The binder covers a patch of helices and the neighbouring exposed strand edge on a MaoC family dehydratase from Heyndrickxia ginsengihumi. It is a 93-residue minibinder that approaches with its second helix and third strand. All structures and outcomes here are computed, with no affinity measured.

Target: MQTKSYSFLFTKAEVHQFIHLVGDQNPIYYSDKTAKSYGYRTIPVPPTMPTIVYKIIKTPWKLTAPVIHRRQTCTCHQIMYIDQPYTGFITLTKHIQRQKKTFISQDLKIYDHNKQLCFTGTTELIAGDLLEDH

Starting binder: NNGDTIRDQLKIMAEQLRLLDDPDDPSFQLTLNIYVMQRALAETAEDKSPVIVRDFRIPTSVGIIVKDRVTIRRFPDGTLIVTADTLGRVPAN

Co-folded model of the target and the binder:
Amino acid sequence: MQTKSYSFLFTKAEVHQFIHLVGDQNPIYYSDKTAKSYGYRTIPVPPTMPTIVYKIIKTPWKLTAPVIHRRQTCTCHQIMYIDQPYTGFITLTKHIQRQKKTFISQDLKIYDHNKQLCFTGTTELIAGDLLEDH
Amino acid sequence: NNGDTIRDQLKIMAEQLRLLDDPDDPSFQLTLNIYVMQRALAETAEDKSPVIVRDFRIPTSVGIIVKDRVTIRRFPDGTLIVTADTLGRVPAN
Repeated sequence: MQTKSYSFLFTKAEVHQFIHLVGDQNPIYYSDKTAKSYGYRTIPVPPTMPTIVYKIIKTPWKLTAPVIHRRQTCTCHQIMYIDQPYTGFITLTKHIQRQKKTFISQDLKIYDHNKQLCFTGTTELIAGDLLEDH
Repeated sequence: NNGDTIRDQLKIMAEQLRLLDDPDDPSFQLTLNIYVMQRALAETAEDKSPVIVRDFRIPTSVGIIVKDRVTIRRFPDGTLIVTADTLGRVPAN
């Protein structure tokens, strides 16, 4: 089961807000000029930041609360950059009930305008059964 | 060591995140993982064994979330893999 595709981009302002909250002082995020001096095309998107796209994509499946995010994996296949168009979607890759627990896996895949895979965000969840009779 | 430094800074960041977001909101754990992984990247200059963060505890409506580790893998082709693991739910006291 897969979501619709969503188009988005990351701005310099969004990157600055993100790295400020994290406290990441890497100079590559500060300006286009500085990023280029380190060999980047422009300000790169921080490697873990594309995972926030999970917050904006609506899924047709519903997760029963409460859930535990047991593992988050960010696979950066290609560097992403500010002010570039990207397209992403989420796939439900695992939905297995074992005993009174449900194991759920989701893959966020993000592609550039040339349809090259840039980022895979894998979220592994455990949902508990709140009712003992099950 | 780097694990101890990261844990101290993650505690500060988590308190700031709790002021900005509800720990019981479905998105909170996702946001925490994103920031924990990015902070680990910011503190490490090169590939290292897993950064152990097990003393990092976050109360939620489903118990105490205990973070386990962040793993950073860099590959020769430029691929980067960052993983944040959670020990699962610890019962509330």

Each step mutates the working design, the best binder so far, and is compared with it. Mutations are always in the binder.

## Step 1

Should Q16->L/L41->E/V82->L go into affinity maturation? Prediction: no, it seems to undermine binding badly.

Q16 originally grazes target L21, L41 rests on target P47, and V82 pairs backbones with target C74. The mutant has no reliable pose. A charge against proline's nonpolar ring may be costly, but no mutation is isolated.

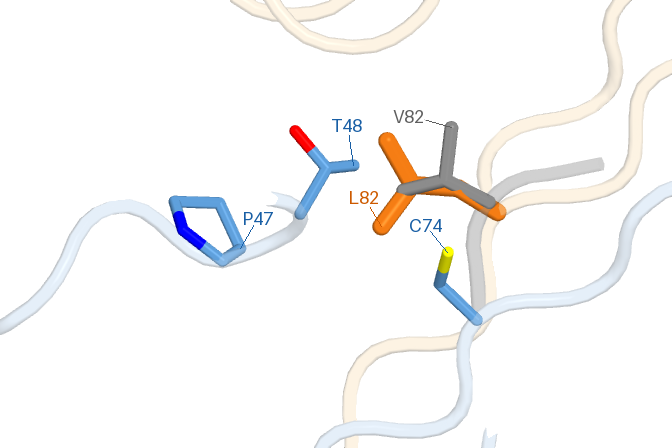
V82->L near target P47, T48 and C74, with the old side chain gray, the new one orange and target residues blue. Each close-up shows one of several predicted models, with close polar atoms joined by dashes; the text counts only contacts that most of the models share.

## Step 2

Does L30->A/L41->E/L80->M impair binding? Prediction: yes, severely.

The binder docks differently. Position 30 leaves target T51 and Y54 for F18 and V22, and E41 trades target P47 for a hydrogen bond to N26. M80 keeps only its backbone bond to target C76. Losing these leucines' nonpolar contacts plausibly unseats the binder.

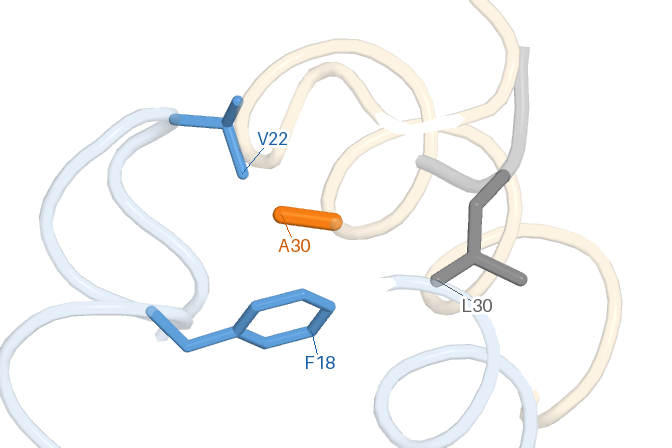
L30->A near target F18 and V22, with the old binder overlaid on the new pose.

## Step 3

Which way, if any, would I34->S/Q38->F/A84->Y move binding? Prediction: sharply downward.

No dependable pose emerges. I34 had nestled among target F18, T48, T51 and I52, Q38 had hydrogen-bonded to target D24 and T48, and A84 had paired backbones with target Q72. Serine offers little nonpolar surface, and phenylalanine cannot make glutamine's hydrogen bonds.

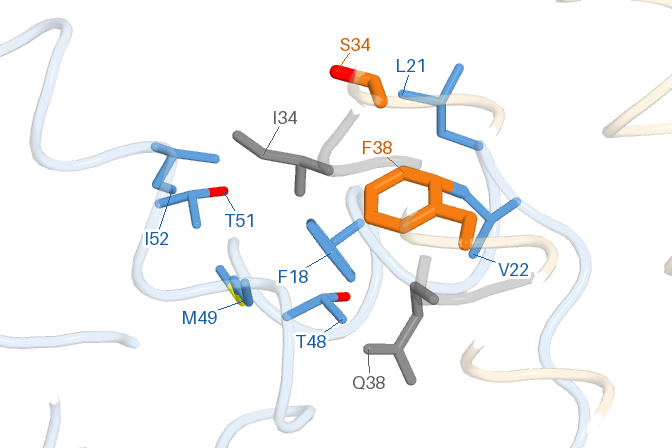
I34->S and Q38->F near target F18, V22, T48 and I52.

## Step 4

What is the effect of N33->R/Q38->I/R39->V on binding? Prediction: strongly negative.

The binder shifts, and position 33 lets go of target Q72. I38 still touches target T48 but loses glutamine's hydrogen bonds, while V39 gives up arginine's bonds to the target's V22 and G23 backbone. Nonpolar replacements seem poorly suited to these polar partners.

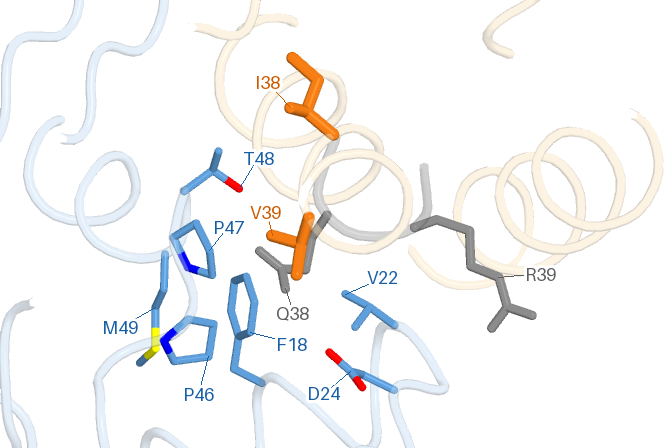
Q38->I and R39->V near target F18, V22, D24 and T48.

## Step 5

What is the verdict on Y35->K/R39->Y/L41->Q? Prediction: very unfavourable; binding drops.

Y35 had covered target F18, L21 and V22, a greasy surface ill suited to lysine's charge. In the shifted pose, neither K35 nor Y39 holds a steady contact, although Q41 still meets target P47.

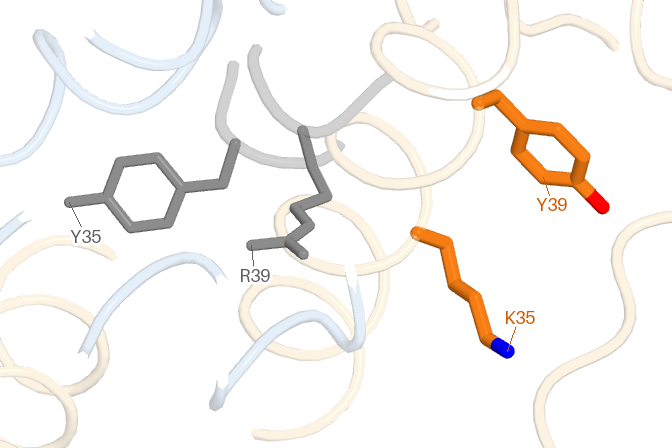
Y35->K and R39->Y, with the old binder overlaid on the new pose and no target residue close enough to draw.

## Step 6

Does M13->Q/S27->D/R54->K belong in affinity maturation? Prediction: yes, it seems to boost binding.

The pose adjusts, moving position 13 from target V22 to I52 and K55. D27 makes a backbone hydrogen bond with target K55, which serine simply lay against. Position 54 has no steady contact either way. An acid near lysine may help, but credit belongs to the trio, which enters the working design.

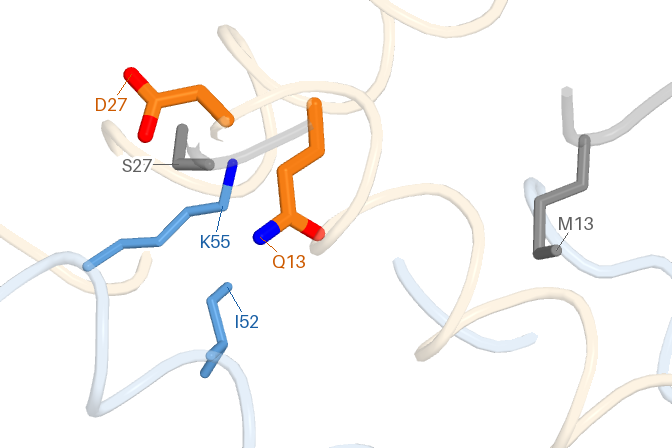
M13->Q and S27->D near target I52 and K55, with the old binder overlaid on the new pose.

## Step 7

Does M37->H/L80->Y/R89->S weaken binding? Prediction: yes, drastically.

The model finds no convincing pose. M37 had bridged target T48, Q72 and C74, L80 had leaned on target P47 and C76, and R89 on target I68. Rigid rings may fit poorly where flexible chains sat.

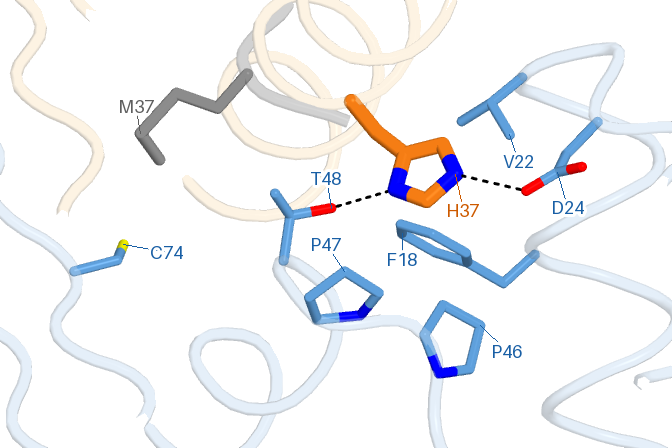
M37->H near target P47, T48 and C74.

## Step 8

Where would I6->M/D27->E/D85->A take binding? Prediction: probably downward.

Position 6 loses its hold on target F8, F10 and E14. E27 touches target K55 without the backbone bond, and alanine removes D85's salt bridge to target R71. Any of these losses could matter.

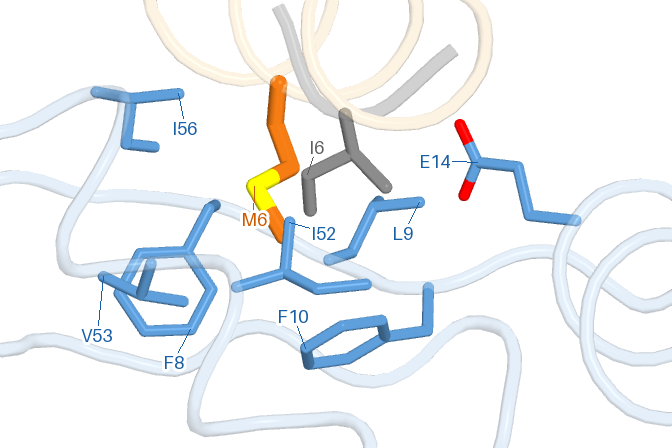
I6->M near target F8, F10 and E14.

## Step 9

How does Q9->E/Q38->L/T86->W affect binding? Prediction: very negatively.

As the binder shifts, position 9 leaves target I52 and K55. L38 retains target F18 and V22 but cannot hydrogen-bond to D24 or T48. W86 gains target I68 while losing threonine's bond to the H69 backbone. Nonpolar bulk appears a poor exchange for these bonds.

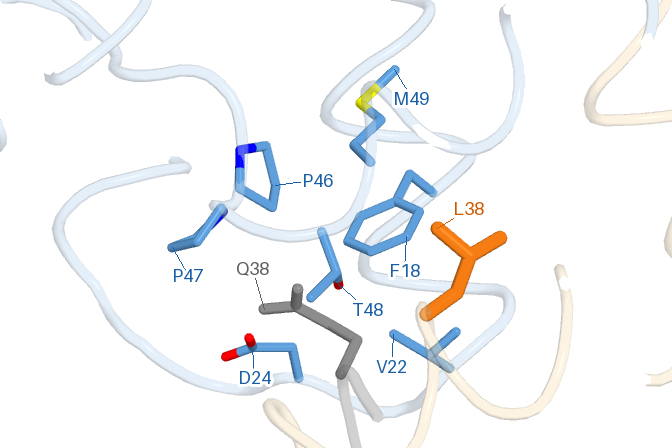
Q38->L near target F18, V22, D24 and T48.

## Step 10

What verdict does N33->E get? Prediction: unfavourable; binding goes down.

Glutamate keeps asparagine's contact with target Q72 and adds a hydrogen bond to target H69, so the contacts don't explain the decline. Partly burying a charge may cost more than the bond repays.

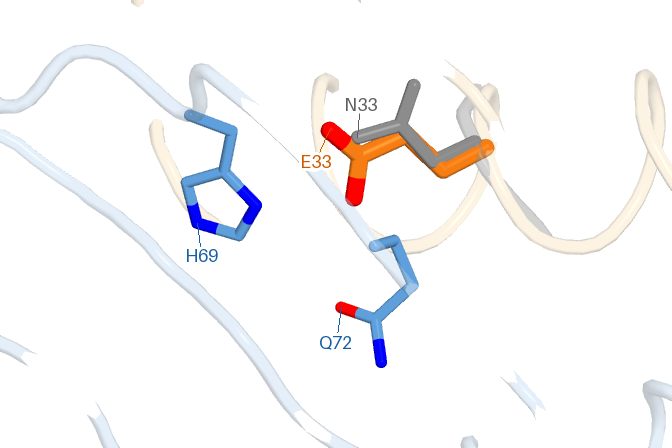
N33->E beside target H69 and Q72.

## Step 11

Should affinity maturation include I6->W/D27->E/M37->L? Prediction: no, it seems to weaken binding.

W6 loses isoleucine's target contacts, E27 only brushes target K55, and L37 keeps target T48 but not Q72 or C74. The pose shifts, and binder Q29 loses its bonds to the target's V67 and H69 backbone. Methionine's reach may matter here.

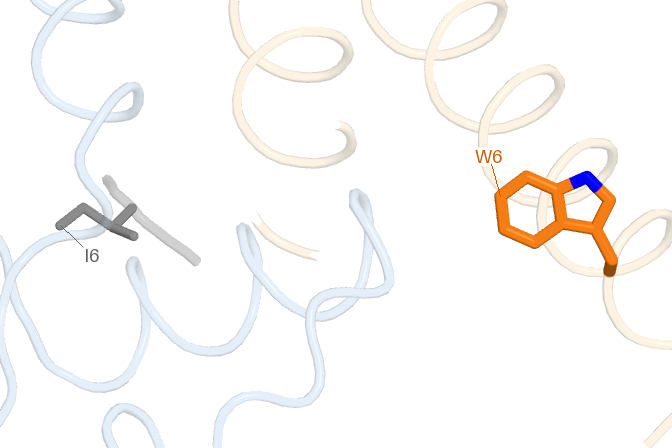
I6->W, with the old binder overlaid on the new pose and no target residue close enough to draw.

## Step 12

Is binding impaired by R7->K/A42->G/T79->F? Prediction: yes, severely.

No trustworthy pose remains, though the original contacts are modest: R7 skims target E14, A42 sits against target D24, and T79 skims target T75 through H77. Glycine might loosen the second helix, or phenylalanine crowd the strand.

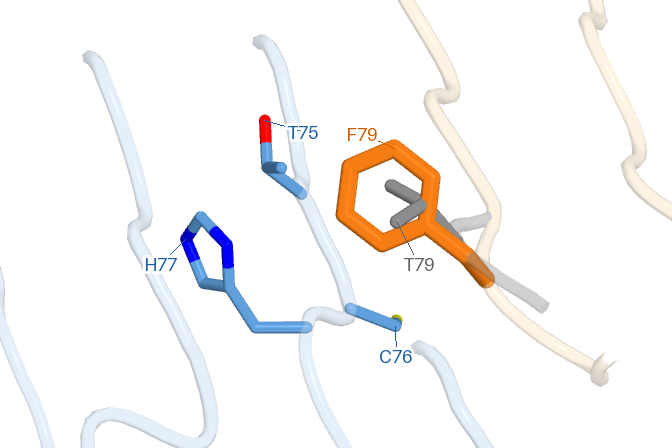
T79->F beside target T75, C76 and H77.

## Step 13

In what direction, if any, does N33->G push binding? Prediction: downward.

Without a side chain, position 33 hardly reaches target Q72, and glycine tends to destabilize helices. Since glutamate also fares worse, this spot seems to suit a modest, neutral side chain.

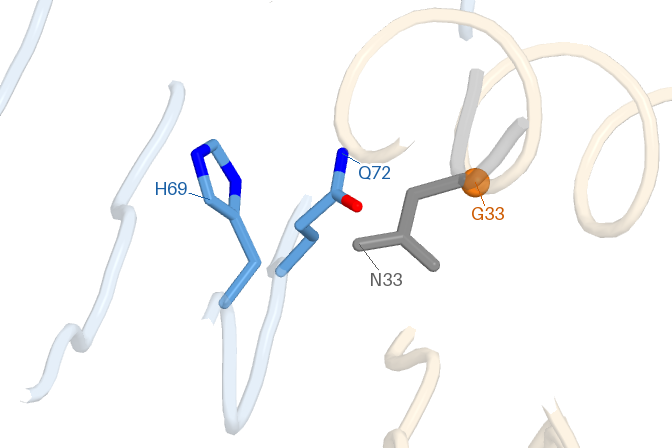
N33->G beside target H69 and Q72.

## Step 14

What is the effect of L30->Y on binding? Prediction: negative.

Tyrosine keeps leucine's contacts with target Y54, K55 and H69 and adds a hydrogen bond to the target's T51 backbone. However, binder Q29 loses its bond to target V67, and binder T31 its bond to target K55. The larger ring may disturb its neighbours.

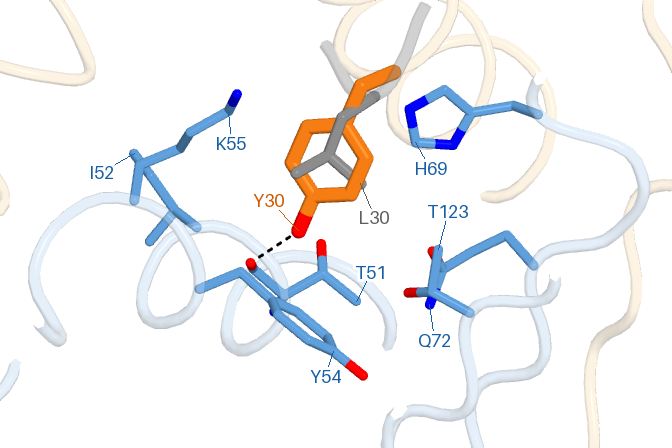
L30->Y among target T51, Y54, K55 and H69.

## Step 15

How does L80->Y rate? Prediction: highly unfavourable; binding falls.

Tyrosine preserves the contacts with target P47 and C76 and hydrogen-bonds to P47's backbone. Yet the binder shifts, and its I81 leaves target T75. The ring may be too bulky for the paired strands to sit comfortably.

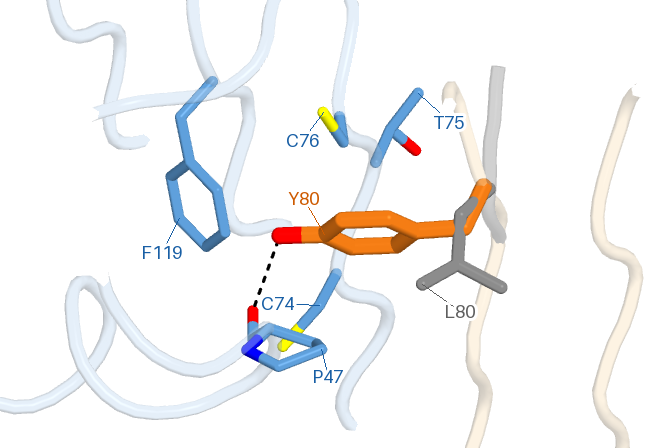
L80->Y near target P47, C74 and C76.

## Step 16

Should D68->F go into affinity maturation? Prediction: yes, it seems to boost binding greatly.

Position 68, on the binder's second strand, has no steady target contact before or after. A few contacts even disappear, including binder Y35's with target L21, so the interface doesn't explain the gain. Phenylalanine suits strands better than aspartate and might stabilize the fold. It joins the working design.

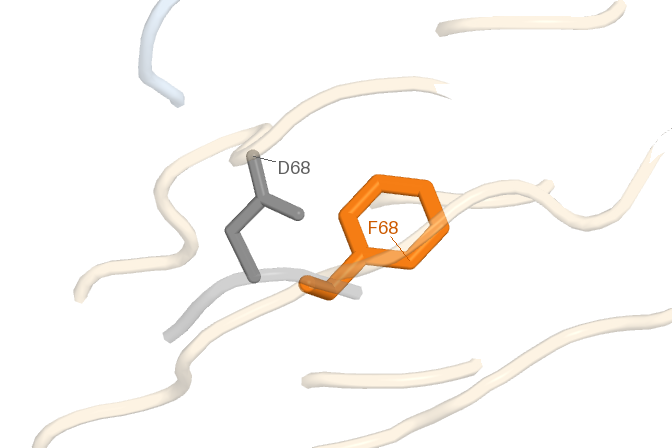
D68->F, with no target residue close enough to draw.

## Step 17

Does A14->V/D27->N/L80->F harm binding? Prediction: yes, it weakens it.

Position 14 goes from grazing target L21 to meeting E14, Q17 and M49, and F80 keeps leucine's contacts. Neutral N27 loses the salt bridge and backbone bond that D27 now makes with target K55. The lost charge and the ring at 80 are both suspects.

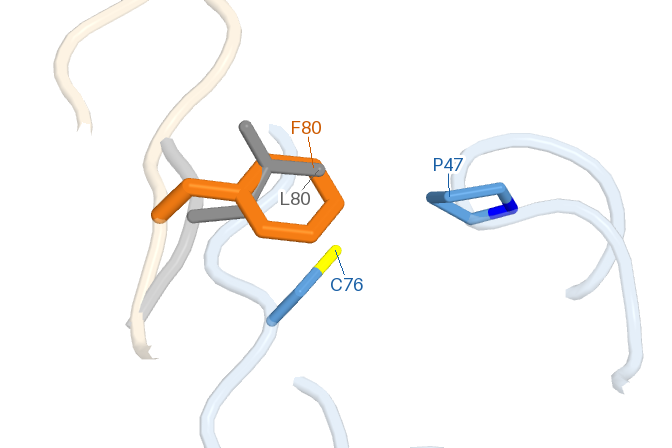
L80->F beside target P47 and C76.

## Step 18

Which way, if any, would Q9->S move binding? Prediction: neither; it stays about level.

Shorter serine only brushes target I52 and K55, where glutamine sat snugly, while binder I34 picks up I52. Glutamine's contacts seem dispensable, but with no gain the working design keeps it.

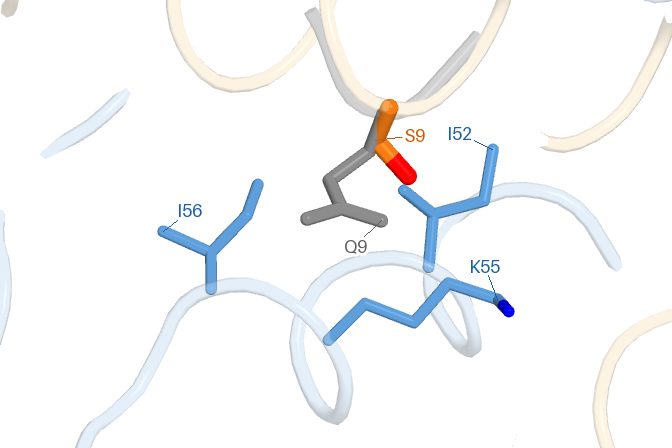
Q9->S near target I52, K55 and I56.

## What the predictions favour

The best design carries M13->Q/S27->D/R54->K/D68->F, with a confidently modelled interface and much better predicted binding than the start.

Final binder: NNGDTIRDQLKIQAEQLRLLDDPDDPDFQLTLNIYVMQRALAETAEDKSPVIVKDFRIPTSVGIIVKFRVTIRRFPDGTLIVTADTLGRVPAN

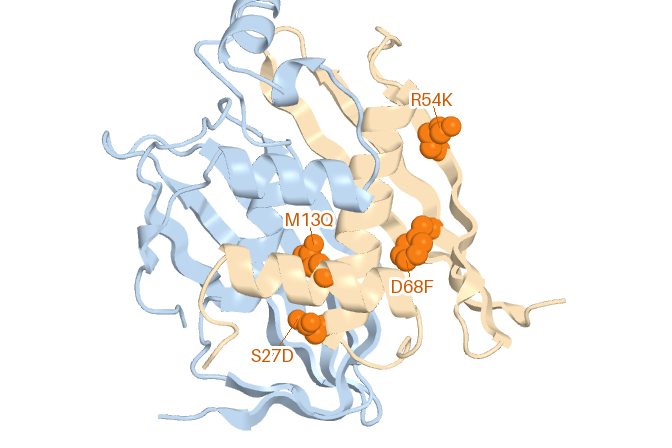
The final complex, with the target pale blue, the binder pale orange and side chains that differ from the start as orange spheres.

The predictions favour a binder strand, residues 80 to 86, paired with target R70 through C76, with leucine at 80 against target P47 and an acid at 85 facing target R71. Alongside it, the second helix supplies nonpolar L30, I34, Y35, M37 and L41. Its Q29, Q38 and R39 hydrogen-bond to the target's backbone, and D27 complements target K55. Outside the interface, phenylalanine is favoured at binder position 68.

Single mutations argue against tyrosine at binder positions 30 and 80, and against glutamate or glycine in place of N33, even where they add a hydrogen bond. More tentatively, because the evidence comes from combined mutations, the predictions favour keeping Q38 and R39 able to hydrogen-bond and keeping charges off the target's nonpolar F18, V22 and P47.